# A minibinder for an isoleucine patch acetyltransferase

This site on an acetyltransferase of the isoleucine patch superfamily, from the Bacteroidota/Chlorobiota group, posed a problem of mixed chemistry. A largely hydrophobic N-terminal helix, studded with lysines, lay beside a loop of acidic side chains and exposed backbone. A binder had to cover the greasy surface while accommodating its polar neighbours.

Target sequence: MSLKSLIQKAIGFLASVLSKGNDIQLDAGYELPDFIKMRGATLRGRITIQGGCKIQDGVTIAAGSPVKIGRYTSLNGPSTKIRCEINKVIIGSFCSIARQVSIQEFNHRYDGLTTYHIFKNVFNEGVEKDIESSGAIVIGNDVWIGANASILSGVTLGHGAIIAANSVVTKDVPEYAIVGGIPAKTIKMRFNQSIIDRLLKLKWWDWDIKKIKKNRHLFEEALTLEKIDQIK

Starting binder, 82 residues: SKVYSDEEMDAALKRYPHFILSVVRSMLERERERLRDIEDDEKEENEGFESPELDKQFEDVEQLFKELEELKEKYKGYKDAN

All structures, and every verdict on whether a swap helped binding, were computed rather than measured. Each mutant was made from the best design so far and compared with it.

## Around the target's N-terminal helix

Swapping binder Lys2 to Glu left predicted affinity about the same. In the binder's opening loop, lysine had only grazed target Gln8. Glutamate lay against target Lys4 and Gln8, and binder Val3 gained a backbone hydrogen bond to Gln8. These additions brought no clear benefit, and the swap was not kept.

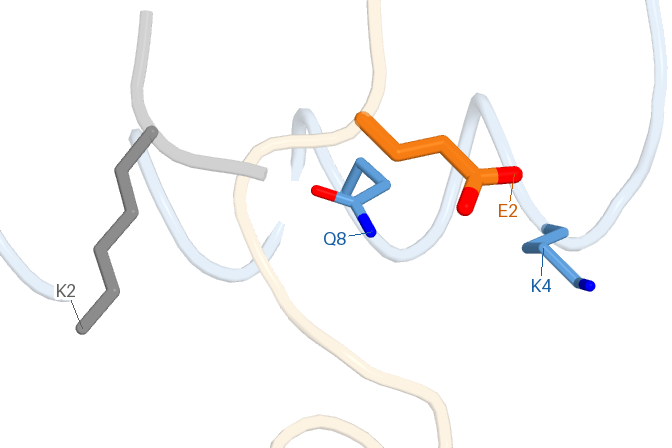
Binder Lys2 to Glu near target Lys4 and Gln8, with the old binder laid onto the new pose, the old side chain gray, the new one orange and target residues blue. Throughout, dashed lines are the polar contacts of just the one model drawn; the description keeps to bonds found in a majority of the models.

Ala12 to Val, in the binder's first helix, ranked level with the starting design. Both side chains touched target Ile11, and binder Ile20 picked up target Ala10. The extra bulk seemed to be tolerated without finding a new partner, and alanine stayed.

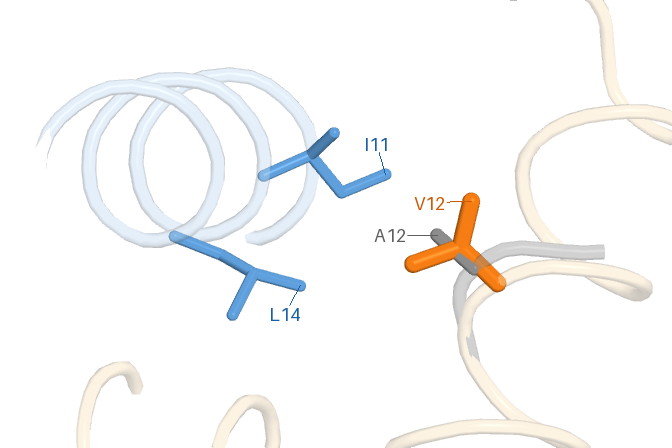
Binder Ala12 to Val, with target Ile11 and Leu14.

In the binder's third helix, Leu71 to Val made no clear difference to the ranking. Leucine had reached target Leu3 and Ile7, whereas the shorter valine reached only Leu3. Other binder residues also covered Ile7, which may have cushioned the loss. Leucine was retained.

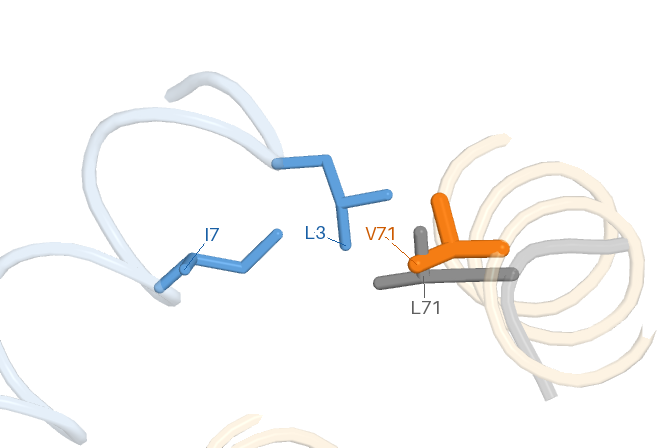
Binder Leu71 to Val, with target Leu3 and Ile7.

## Where the target's helix meets its acidic loop

His18 to Trp, early in the binder's second helix, increased predicted affinity. Histidine had rested on target Asp27 and Ala28, and the larger indole extended this to Leu26 and Gly29. Fuller engagement of the loop plausibly gave it the advantage over histidine. This mutant became the best design so far.

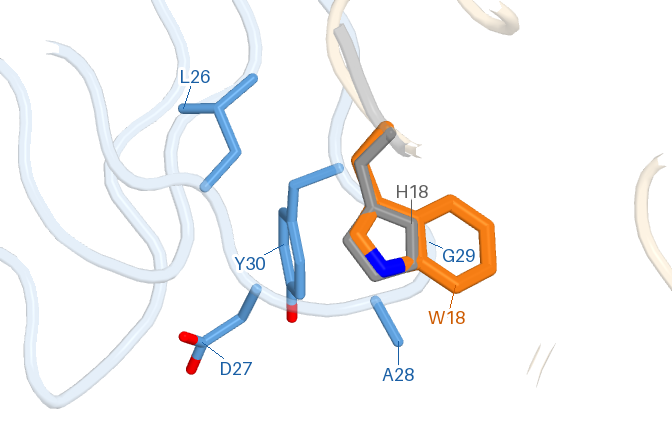
Binder His18 to Trp, beside the target stretch from Leu26 to Tyr30.

Farther along that helix, Arg30 to Phe was expected to hurt binding. Arginine had formed a salt bridge with target Asp34 and leaned on Phe35, but phenylalanine found no lasting partner. Binder Ser22 and Ser26 lost their hydrogen bonds to the target backbone, binder Phe19 left target Val17, and binder Glu29 came near the like-charged target Glu31. The arginine may therefore have helped hold the loop against the binder, and it was kept.

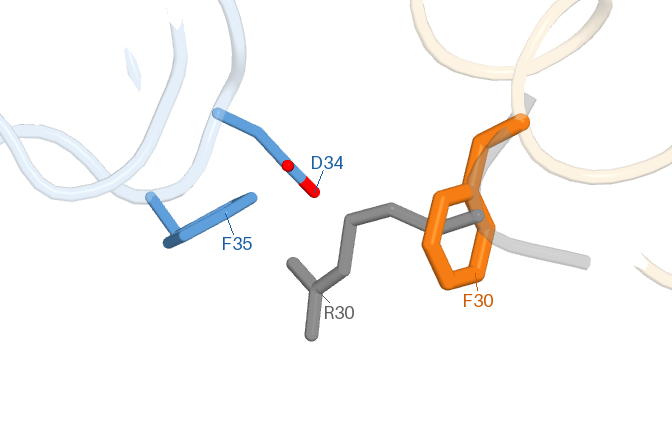
Binder Arg30 to Phe, with target Asp34 and Phe35.

The mutant with binder Phe19 to Tyr ranked lower and was dropped. Phenylalanine had nestled among target Phe13, Leu14, Val17, Ile24 and Leu32. Tyrosine kept all but Val17, while binder Asp80 lost touch with target Leu26. A hydroxyl is costly to bury without a partner, which probably made it a poor match for this hydrophobic pocket.

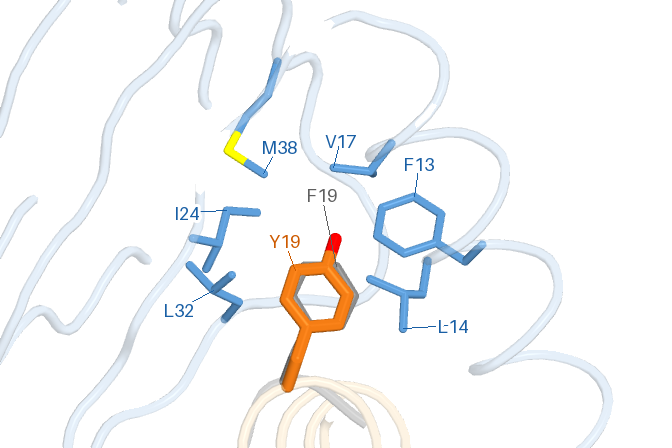
Binder Phe19 to Tyr, among target Phe13, Leu14, Val17, Ile24, Leu32 and Met38.

With binder Val24 to Ala, predicted affinity held steady. Valine had touched target Leu6 and Ile7 from the second helix, and alanine kept only Leu6. As at binder position 71, giving up some contact with Ile7 appeared affordable. Valine remained in place.

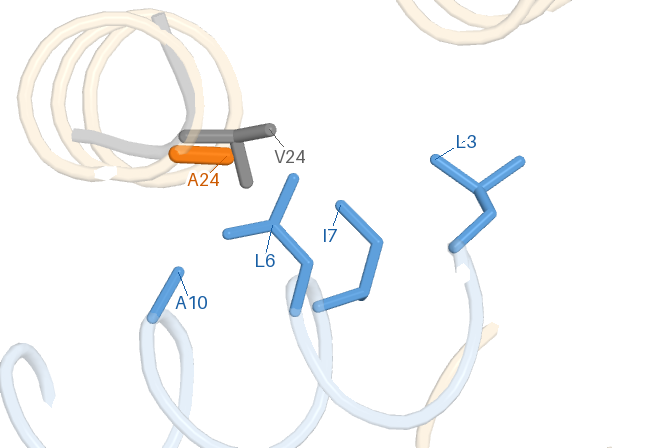
Binder Val24 to Ala, with target Leu3, Leu6, Ile7 and Ala10.

Next door, binder Val23 to Glu decreased predicted affinity. Glutamate still met target Ala10 and Phe13 but lost valine's contact with Asp34. Binder Phe19 also parted from target Ile24, binder Ser26 from target Pro33, and binder Ser22 lost its hydrogen bond to the backbone of target Leu32. A carboxylate between nonpolar residues and an acidic loop likely unsettled the region, and the swap was discarded.

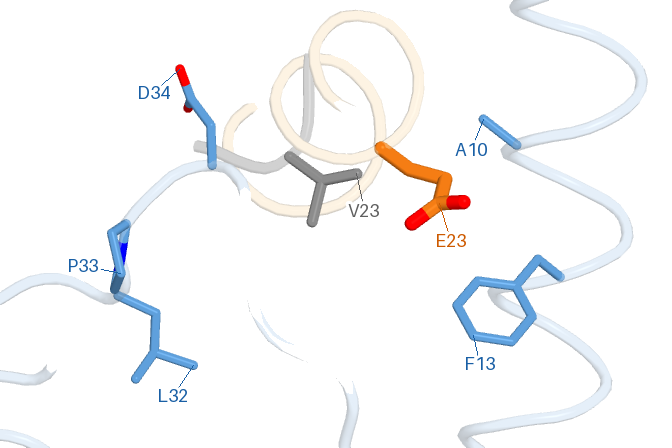
Binder Val23 to Glu, with target Ala10, Phe13, Leu32, Pro33 and Asp34.

## The polar rim

A double mutant, binder Lys2 to Glu with Glu29 to Lys, ranked higher. Glu2 now formed a salt bridge with target Lys4 and rested on Gln8, which also hydrogen-bonded to the backbone of binder Val3. On the second helix, position 29 went from having no stable partner to a salt bridge with target Glu31. Binder Asp80 lost its contact with target Leu26.

Better charge matching was the likely cause. Lys2 to Glu had been neutral earlier, but Glu29 to Lys was never tested alone, so the gain could not be assigned to either. Both swaps were carried forward.

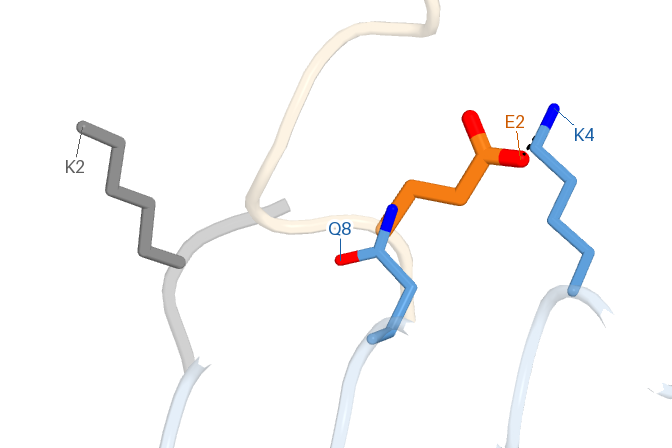
Binder Lys2 to Glu near target Lys4 and Gln8, with the old binder laid onto the new pose.

Binder Trp18 to Asn was expected to help binding. Like tryptophan in the preceding design, asparagine touched target Leu26, Asp27 and Ala28, but it added a hydrogen bond to the Leu26 backbone. A well-placed amide apparently mattered more than a large ring. The gain came although binder Ser26 lost its hydrogen bonds to target Asp34 and binder Arg30 packed less closely there. Asn18 entered the best design so far.

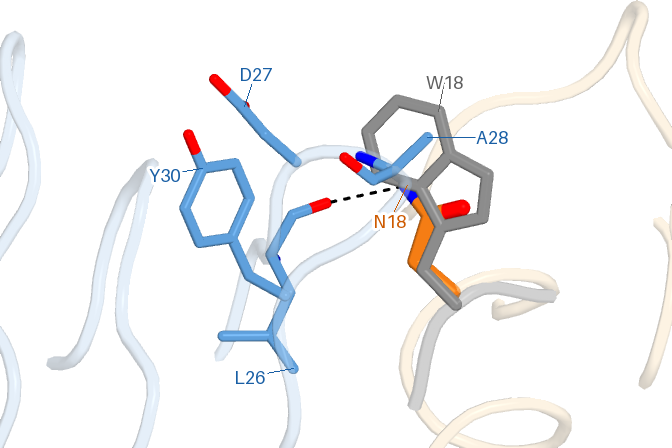
Binder Trp18 to Asn, with target Leu26, Asp27, Ala28 and Tyr30.

## Along the binder's second helix

Binder Arg36 to Thr left the ranking essentially unchanged. Neither side chain made lasting contact with the target, which fitted the neutral result. The swap was not adopted.

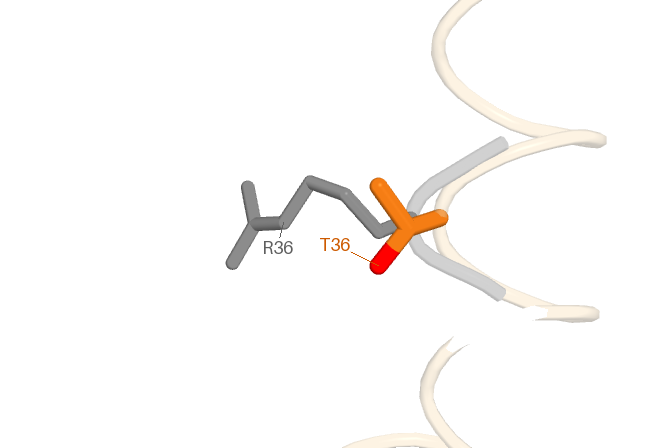
Binder Arg36 to Thr, with no target residue close enough to be drawn.

For binder Ser26 to Leu, predicted affinity decreased sharply. Both residues touched target Pro33, but binder Ser22 lost its hydrogen bond to the backbone of target Leu32. Leucine may have crowded the loop, although the contacts alone did not explain so large a drop. Serine stayed.

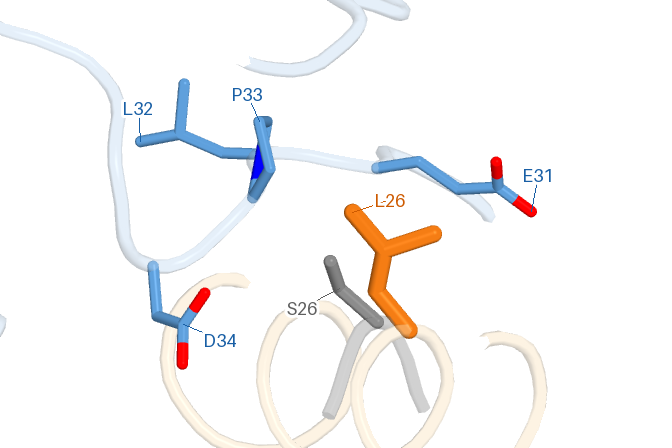
Binder Ser26 to Leu, with target Glu31, Leu32, Pro33 and Asp34.

Combining binder Arg25 to Lys with Lys29 to Leu gave about the same predicted affinity. Lys25 preserved arginine's salt bridge to target Glu31 and also packed against it, while Leu29 gave up lysine's bridge to that residue. Binder Ser26 regained its hydrogen bonds to target Asp34. Gains may have offset the loss, or a single positive charge here may have sufficed. Neither swap was kept.

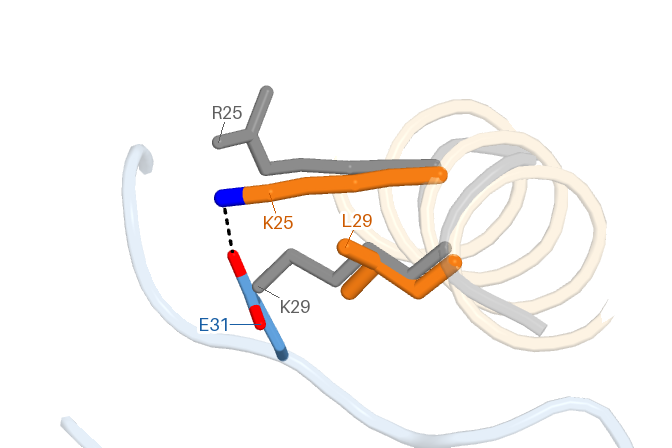
Binder Arg25 to Lys and Lys29 to Leu, with target Glu31.

Binder Asn18 to His, a return to the starting residue, ranked lower. Histidine still touched target Leu26, Asp27 and Ala28 but lacked the hydrogen bond to the Leu26 backbone. This supported the inference that the bond underlay the advantage of asparagine, which was retained.

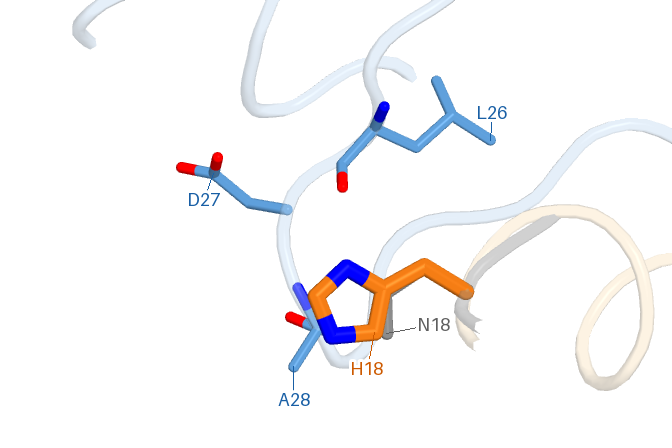
Binder Asn18 to His, with target Leu26, Asp27 and Ala28.

Binder Glu31 to Leu was expected to hurt binding severely. Glutamate had lain against target Met1, whereas the mutant could not be placed on the target with confidence. That modest original contact did not explain the size of the effect. The swap was rejected.

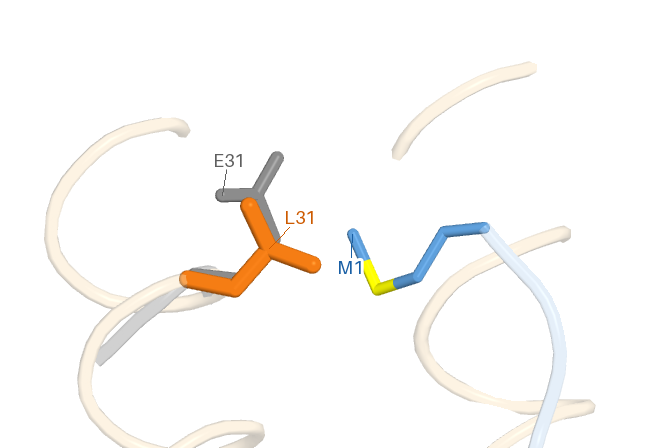
Binder Glu31 to Leu near target Met1, with the mutant laid onto the earlier design's pose.

## The interface as a whole

The best design overall carried Lys2 to Glu, His18 to Asn and Glu29 to Lys. It ranked far higher than the starting design, and its interface was predicted with confidence.

Final sequence: SEVYSDEEMDAALKRYPNFILSVVRSMLKRERERLRDIEDDEKEENEGFESPELDKQFEDVEQLFKELEELKEKYKGYKDAN

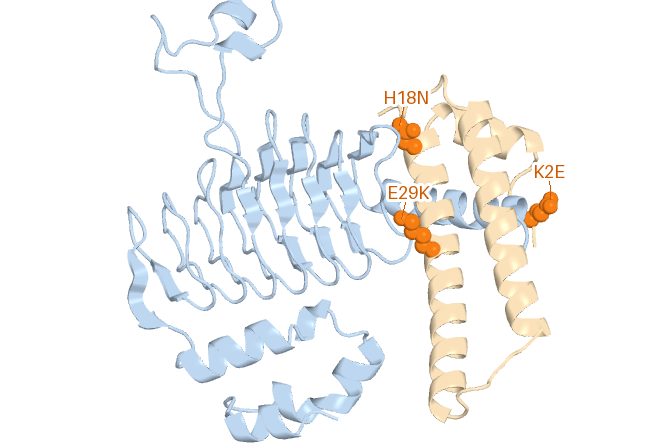
The final complex, with the target pale blue, the binder pale orange and the side chains that differ from the start as orange spheres.

The predictions favored a nonpolar centre, with binder Phe19 in the hydrophobic pocket and Val23 against target Ala10 and Phe13. Binder Tyr4, Met9, Ile20 and Met27 also covered the target helix, though they were never varied. Modest size changes at binder positions 12, 24 and 71 made little difference.

Around that centre, the predictions favored polar groups matched to the target's backbone and charges. At binder position 18, asparagine outranked both tryptophan and histidine. The small Ser26 suited target Pro33, and Arg30 paired with target Asp34. Binder Glu2 near target Lys4 and binder Lys29 near target Glu31 were favored together, although Lys29 could be replaced when Lys25 accompanied the change.

The swaps to avoid, by these predictions, were a hydroxyl on the ring at binder position 19, an acid at 23, phenylalanine at 30 and leucine at 26 or 31. The hydrogen bond from binder Ser22 to the backbone of target Leu32 also looked worth preserving: it was never tested directly, but each mutant seen to lose it ranked lower.